The starting design is a 74-residue minibinder that rests its third and fourth helices against a putative quinol monooxygenase from Anaerotignum.

Target sequence: MVVLIAKNTVKEGLQQEFLKLAKEMTVKTRQEKGCISYDLASDQSDAQVFYFIEKYQDEKAVEFHRATEYFRTLVPQIGALRVKPSEVSTCTVVE

Starting binder: QRKSFLEKLKEIFRESKSDEEKKKRLRELFKEFTDPSKMPKYYKEGMRFAKESGDPNVEKLVDMFFDIAVENSQ

In silico complex, binder last:
């Protein structure tokens, strides 16, 4: 199992635009056979910070996700709403 | 009047002699066609060209462009 934790720091005032696109990504990604879970979370201490918390069966499931139409078309739109590049931790599940 | 995304994509496919040249020209194409809100439109146009051509190398070219777009959006 692979876990991705992607910290997104969104431009002030663009949170609603970000959430619209991020929710579309969430809904579509949850339908992937290799997606175990996909959560969109807001940071309780920073209104500009959101996390994608993603779990996939394996690395091939992650590759499938990144090859989808919606990933390829949503990621540029989401990226334009961030103040800086996303900060992604790629984890192997230990327990 | 500037050439459309699809017109330039077709030129790159027709004229490029190597994958290295294709990648270079696709990076230049991305600099011109960089509006994130238009990426769904460009993807649909490129995939229609791929389907109509029947050539899997057209789909590969479209995939390469969007991999560049994603890379530049990280």
């Amino acid at each position: 199992m692979v876990v991705l934790i992607a910290k997104n720091t969104v431009k002030e005032g663009l949170q609603q635009e970000f959430l619209k696109l991020a929710k579309e990504m969430t809904v579509k990604t949850r339908q992937e056979k290799g997606c175990i879970s996909y959560d969109l979370a807001s940071d309780q201490s920073d209104a500009q910070v959101f996390y994608f918390i993603e779990k996939y069966q394996d690395e091939k499931a992650v590759e499938f996700h990144r090859a989808t139409e919606y990933f390829r078309t949503l990621v540029p739109q989401i990226g334009a709403l961030r103040v800086k590049p996303s900060e992604v931790s790629t984890c192997t599940v230990v327990e | 009047q500037r050439k459309s995304f699809l017109e330039k994509l077709k030129e790159i496919f027709r004229e490029s002699k190597s994958d290295e040249e294709k990648k270079k020209r696709l990076r230049e194409l991305f600099k011109e066609f960089t509006d994130p809100s238009k990426m769904p439109k460009y993807y649909k146009e490129g995939m229609r060209f791929a389907k109509e051509s029947g050539d899997p190398n057209v789909e590969k070219l479209v995939d390469m462009f969007f991999d560049i777009a994603v890379e530049n959006s990280q």

On the binder's helix 3, P36 sits against target P76, Q77 and A80, while M39, P40 and Y43 gather around target T73. On helix 4, D63 and D67 form salt bridges with target R72, and F66 leans on the same arginine. Binder V70 meets target F71, R72 and V75, and binder S73 touches target V75 and P76, with a backbone hydrogen bond to target R82.

All structures and binding changes here are computed, not measured. Each variant makes its swaps in the template, the best design so far, and is compared with it.

## Positions 37 and 69

If the binder carried S37->E and A69->S, would it bind more strongly?

Prediction: No, it would weaken. Before and after, position 37 only grazes target Q77 and position 69 only grazes target P76, so the contacts don't explain the decline. The starting design remains the template.

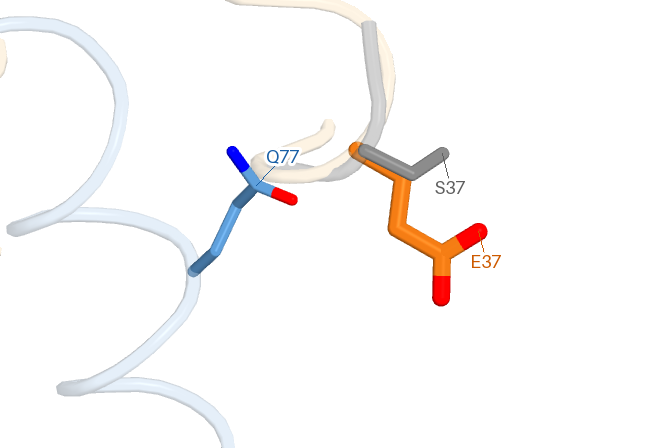
S37->E beside target Q77, with the old side chain gray, the new one orange and the target's residues blue. In every panel, a dashed line is a polar contact in that particular model; only those that persist from model to model count as bonds in the text.

## Positions 34 and 63

How is binding affected by T34->P and D63->E?

Prediction: Positively. Loop position 34 has no lasting contact with the target either way. E63 keeps the aspartate's packing and salt bridge with target R72. Its extra methylene may reach the arginine more comfortably, though the proline could also help by stiffening the loop. Both swaps enter the template.

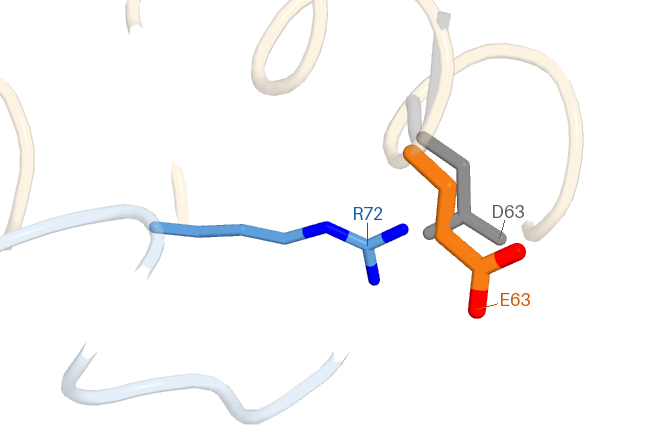
D63->E beside target R72.

## Positions 50, 63, 69 and 70

With A50->V, E63->N, A69->M and V70->I, should we expect the binder to improve?

Prediction: No, expect a steep decline. Neutral N63 has a hydrogen bond to target R72 in place of the salt bridge and packing. I70 keeps target F71 and V75 but loses R72. M69 now rests on target P76, and position 50 stays off the interface. A looser hold on the arginine is a plausible cause.

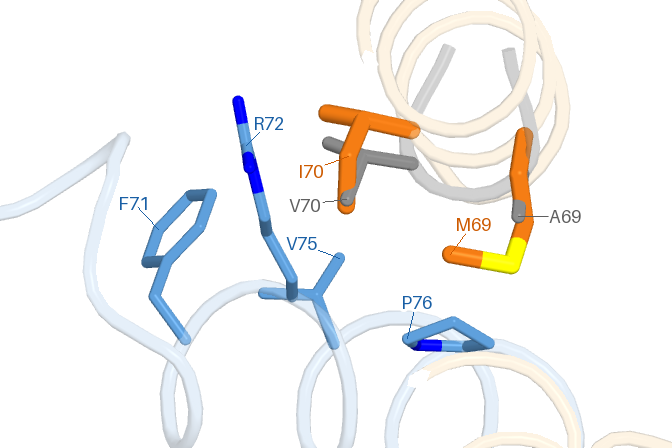
V70->I and A69->M with target F71, R72, V75 and P76.

## Positions 40 and 69

Do P40->K and A69->L make the binder stickier?

Prediction: No, much less sticky. Binder P40 lay against target T73 and Q77. The lysine keeps only T73 and brings a positive charge near target K28, which probably repels it. L69 settles onto target P76 while binder P36 loses that contact, so the larger side chain may crowd its neighbor out.

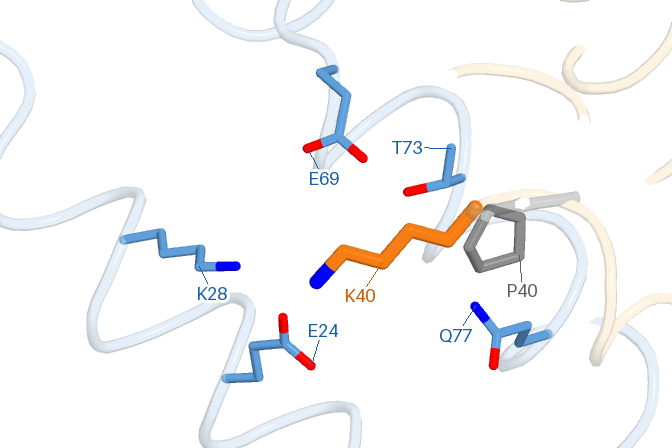
P40->K with target E24, K28, E69, T73 and Q77.

## Positions 36, 63, 69 and 73

Rate P36->E, E63->R, A69->G and S73->E: helps, hurts, or neutral?

Prediction: Hurts badly. No reliable bound arrangement emerges, so the new contacts are unknown. R63 would put a positive charge where a salt bridge to target R72 was, the glutamates replace side chains that lay against target P76, and glycine tends to destabilize helices. Any of these could contribute.

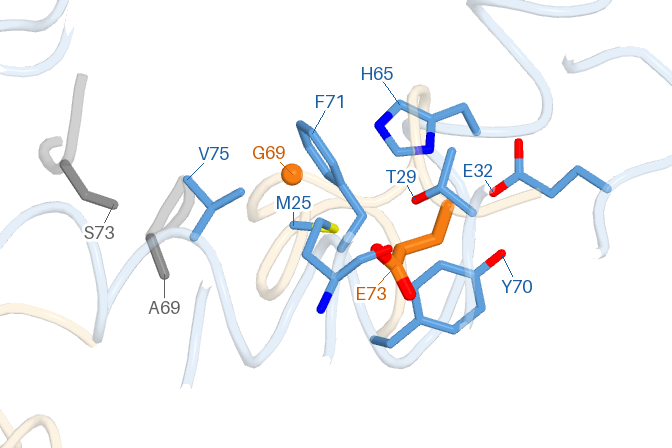
S73->E and A69->G laid onto the template's pose, with target residues including Y70, F71 and V75.

## Positions 36 and 63

Would P36->E and E63->D strengthen binding?

Prediction: No, it would weaken sharply. E36 still meets target P76, Q77 and A80, and D63 still pairs with target R72, although binder Y43 loses its contact with that arginine. These small shifts hardly explain the drop. A charged glutamate may suit the largely nonpolar patch less well than proline does.

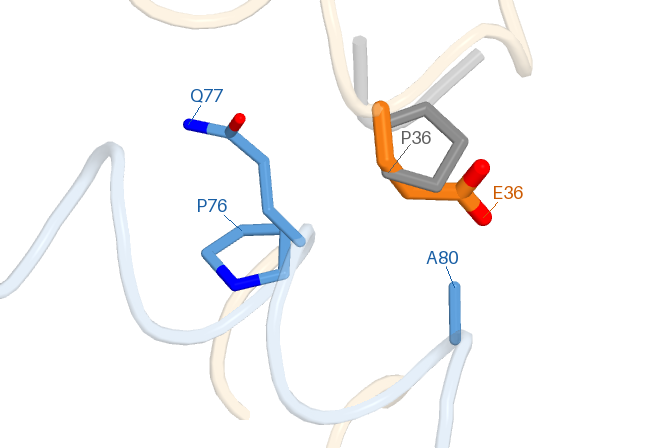
P36->E with target P76, Q77 and A80.

## Positions 37, 63, 73 and 74

What do S37->N, E63->G, S73->I and Q74->M do to binding?

Prediction: They weaken it. Glycine gives up the salt bridge and scarcely reaches target R72, and binder V70 loses R72 too. I73 lies on target P76 and G79, but loses V75 and the backbone hydrogen bond to target R82, which M74 now bonds to instead. N37 only brushes target Q77, as serine did. Uncovering the arginine may be the main cost.

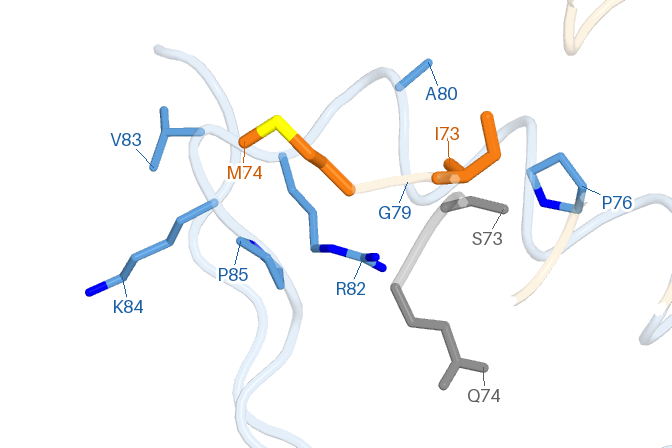
S73->I and Q74->M with target residues including P76, G79, A80 and R82.

## Positions 1, 4, 37 and 63

If we introduce Q1->S, S4->T, S37->K and E63->L, should the binder improve?

Prediction: Yes, improvement is expected. L63 packs against target R72 without a salt bridge, and binder S73 loses target V75. Arginine has a long hydrocarbon stem that leucine can cover, so packing may matter more than charge at this position. K37 skims target Q77 and now E17, possibly adding some attraction, while positions 1 and 4 stay clear of the target. The swaps share the credit, and all join the template.

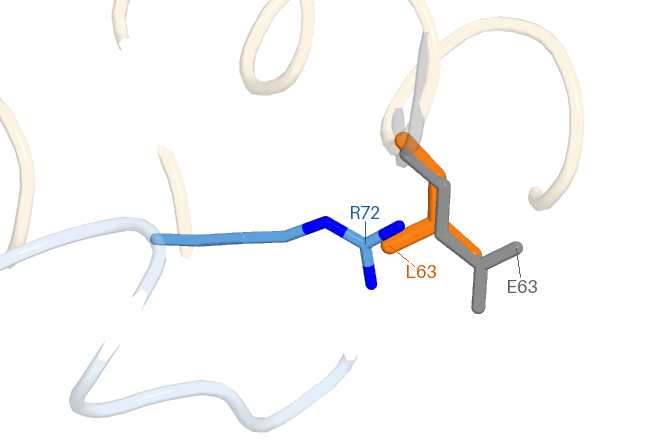
E63->L beside target R72.

## Positions 36, 37, 63 and 67

Is the binder stickier with P36->A, K37->Y, L63->K and D67->Y?

Prediction: No, far less sticky. The model cannot place it with confidence. Target R72 would lose its salt bridge to binder D67 and face a like charge in K63. Alanine also offers target P76, Q77 and A80 less surface than proline, and Y37 adds bulk at the rim.

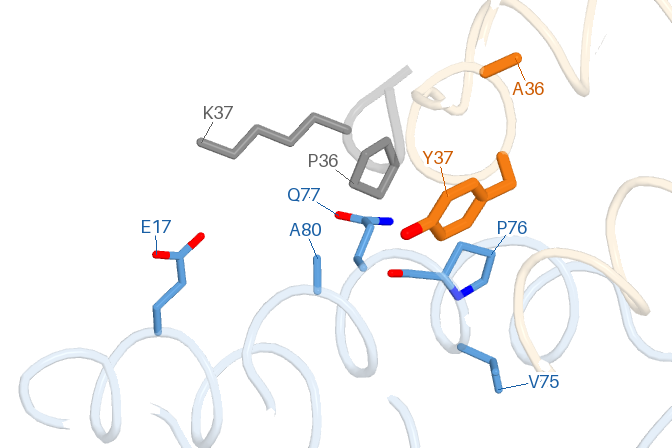
P36->A and K37->Y laid onto the template's pose, with target E17, V75, P76, Q77 and A80.

## Positions 40, 63, 69 and 74

Do P40->V, L63->W, A69->Y and Q74->E help, hurt, or make no difference?

Prediction: They hurt greatly, leaving no dependable model of the complex. Large rings at 63 and 69 may not fit beside target R72 and P76. The other swaps alter side chains that rested on target T73 and V75, so the cause stays open.

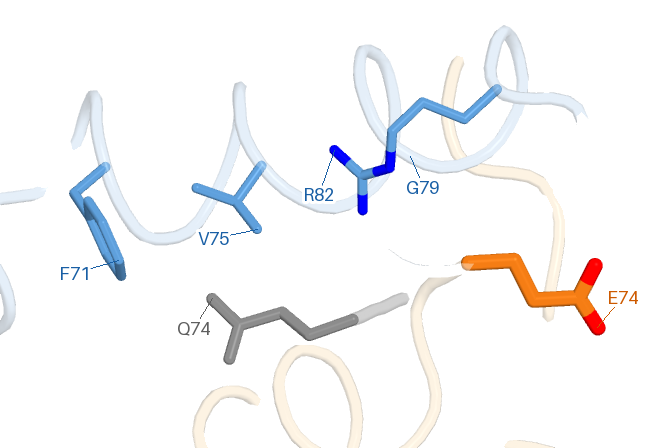
Q74->E laid onto the template's pose, with target F71, V75, G79 and R82.

## Positions 26 and 73

If the binder carried L26->A and S73->F, would its grip tighten?

Prediction: Yes, it would get stronger. Serine touched target P76, whereas phenylalanine spreads across P76, G79 and A80 and keeps the backbone hydrogen bond to target R82. Those small target residues leave an open, nonpolar surface that should suit a flat ring. Binder Q74 also gains backbone hydrogen bonds with target R82 and S86. Position 26, in helix 2, makes no stable target contact, so F73 is the likelier contributor. Both swaps go into the template.

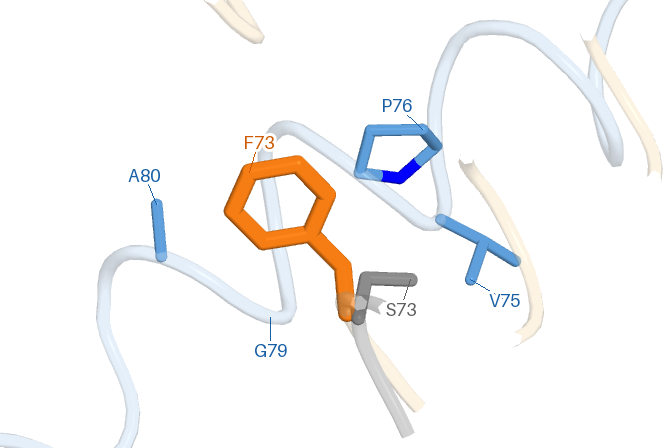
S73->F with target V75, P76, G79 and A80.

## Positions 4, 26, 47 and 73

How does binding respond to T4->S, A26->L, M47->K and F73->S?

Prediction: Very negatively. Back as serine, position 73 keeps target P76 and the bond to R82 but uncovers G79 and A80. Binder Q74 loses its bonds with target R82 and S86. The other swaps lie off the interface. This supports a role for the ring, though K47 could also disturb the binder's fold.

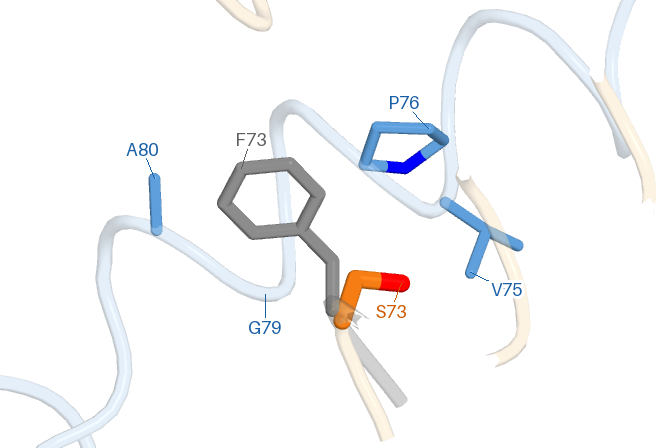
F73->S with target V75, P76, G79 and A80.

## Positions 40, 63, 66 and 73

Should we expect improvement from P40->A, L63->A, F66->I and F73->Y?

Prediction: No, expect a large decline. A63 hardly reaches target R72, although I66 still meets it. Y73 keeps target P76, A80 and R82 but loses G79. A40 stays on target T73, while binder M39 slips off it and binder V70 picks up target P76. Thinner packing in several places probably adds up.

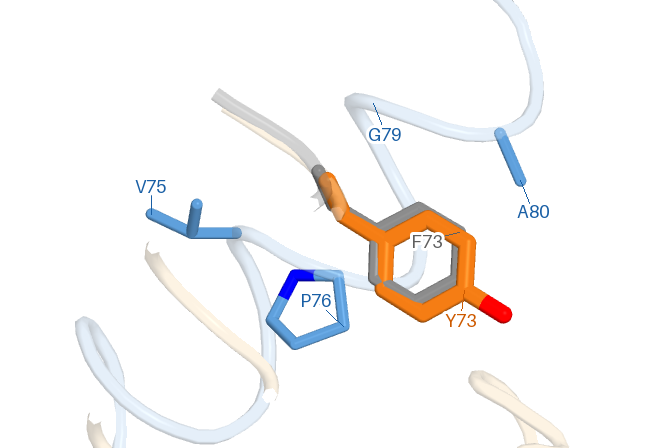
F73->Y with target V75, P76, G79 and A80.

## Positions 36, 39, 63 and 70

Do P36->D, M39->L, L63->Y and V70->F make it stickier?

Prediction: No, much less sticky, and its placement becomes uncertain. Valine nestled among target F71, R72 and V75, where phenylalanine may be too large. Y63 likewise adds bulk by R72, while D36 and L39 change the binder's cover over target P76.

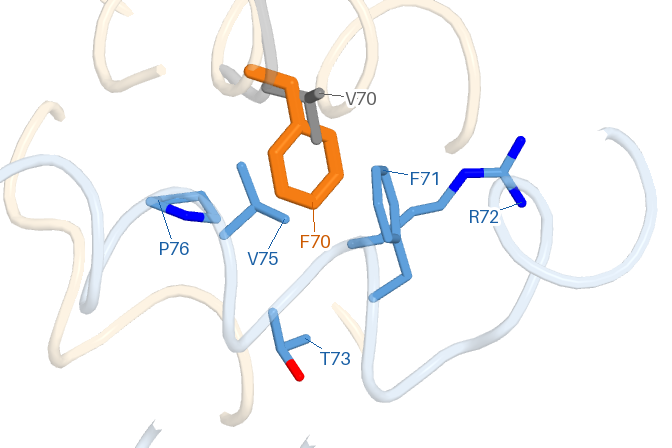
V70->F laid onto the template's pose, with target F71, R72, T73, V75 and P76.

## Positions 36, 43, 66 and 67

Rate P36->D, Y43->M, F66->M and D67->N: helps, hurts, or neutral?

Prediction: Hurts severely, with no trustworthy docked structure. The swaps remove the aromatic rings lying against target R72 and neutralize its salt-bridge partner, which could dismantle that part of the interface. D36 also puts a charge by target P76 and A80.

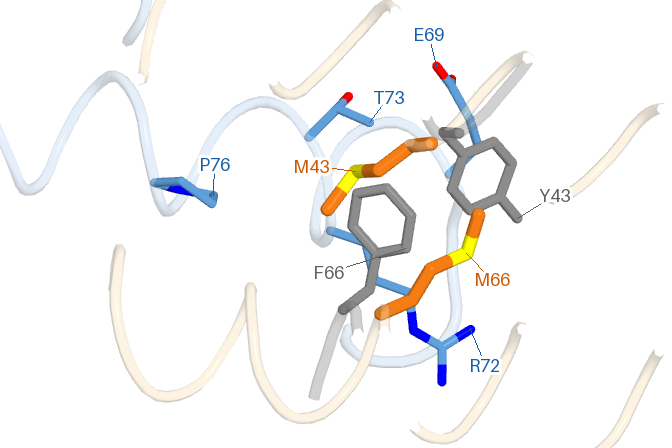
Y43->M and F66->M laid onto the template's pose, with target E69, R72, T73 and P76.

## Positions 36 and 73

Would binding get stronger with P36->Q and F73->M?

Prediction: No, it would get much weaker, and the model finds no convincing fit. Both original residues lay on target P76 and A80. Replacing their rigid rings with flexible chains may loosen that shared patch, though the effects can't be separated.

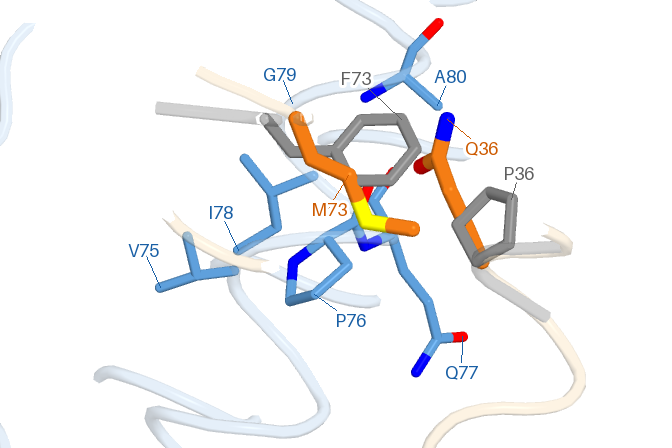
F73->M and P36->Q laid onto the template's pose, with target V75 through A80.

## Positions 40, 43, 67 and 74

How is binding affected by P40->N, Y43->F, D67->H and Q74->H?

Prediction: Very negatively, and the binding geometry is unresolved. Histidine cannot supply D67's negative charge to target R72, which is one likely cost. The variant also removes Y43's hydroxyl near target E69, puts a polar group by target T73, and replaces the residue that bonded with target R82 and S86.

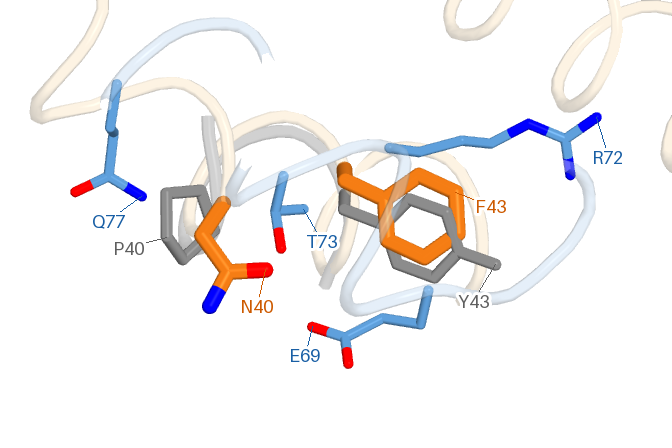
Y43->F and P40->N laid onto the template's pose, with target E69, R72, T73 and Q77.

## Positions 43, 63, 70 and 73

With Y43->E, L63->Q, V70->F and F73->I, should the binder improve?

Prediction: No, expect a major decline, with no well-defined complex. E43 could repel target E69, and Q63 offers target R72 a more polar surface. F70 may crowd target F71 and V75, while I73 lacks the ring that covered target G79 and A80.

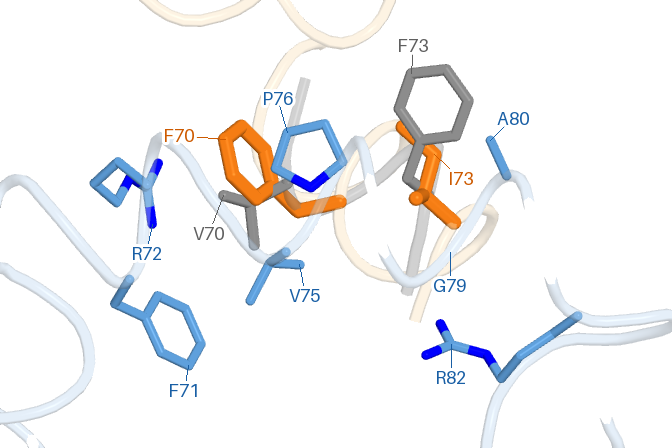
F73->I and V70->F with target F71, R72, V75, P76, G79, A80 and R82.

## What this target wants

The best design is the variant that introduced L26->A and S73->F. It also carries Q1->S, S4->T, T34->P, S37->K and D63->L. Its modelled interface is confident, and its predicted binding is far better than the starting design's.

Final binder: SRKTFLEKLKEIFRESKSDEEKKKRARELFKEFPDPKKMPKYYKEGMRFAKESGDPNVEKLVLMFFDIAVENFQ

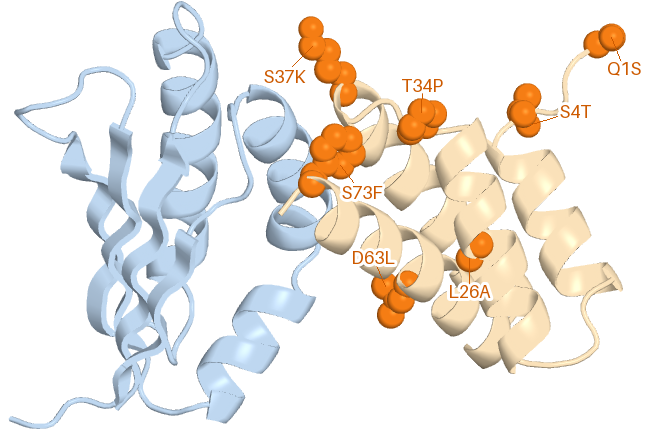
The final complex, with the target pale blue, the binder pale orange and the side chains that differ from the start as orange spheres.

Every variant combines swaps, so preferences at single positions are inferences. The predictions favor surrounding target R72 with packing from binder Y43, L63, F66 and V70, plus a negative charge at 67. Position 63 can do without a salt bridge when it holds leucine.

They also favor rigid, nonpolar cover for target P76, G79 and A80, supplied by proline at binder position 36 and phenylalanine at 73. With that ring in place, binder Q74 makes backbone hydrogen bonds with target R82 and S86. Binder M39 and P40 complete the interface over target T73.

The predictions argue against positive charge at binder positions 40 and 63, near target K28 and R72, and against very small side chains at 63. They also discourage large rings at 63 or 70, and replacing P36, A69 or D67: every variant that does so is predicted to bind more weakly.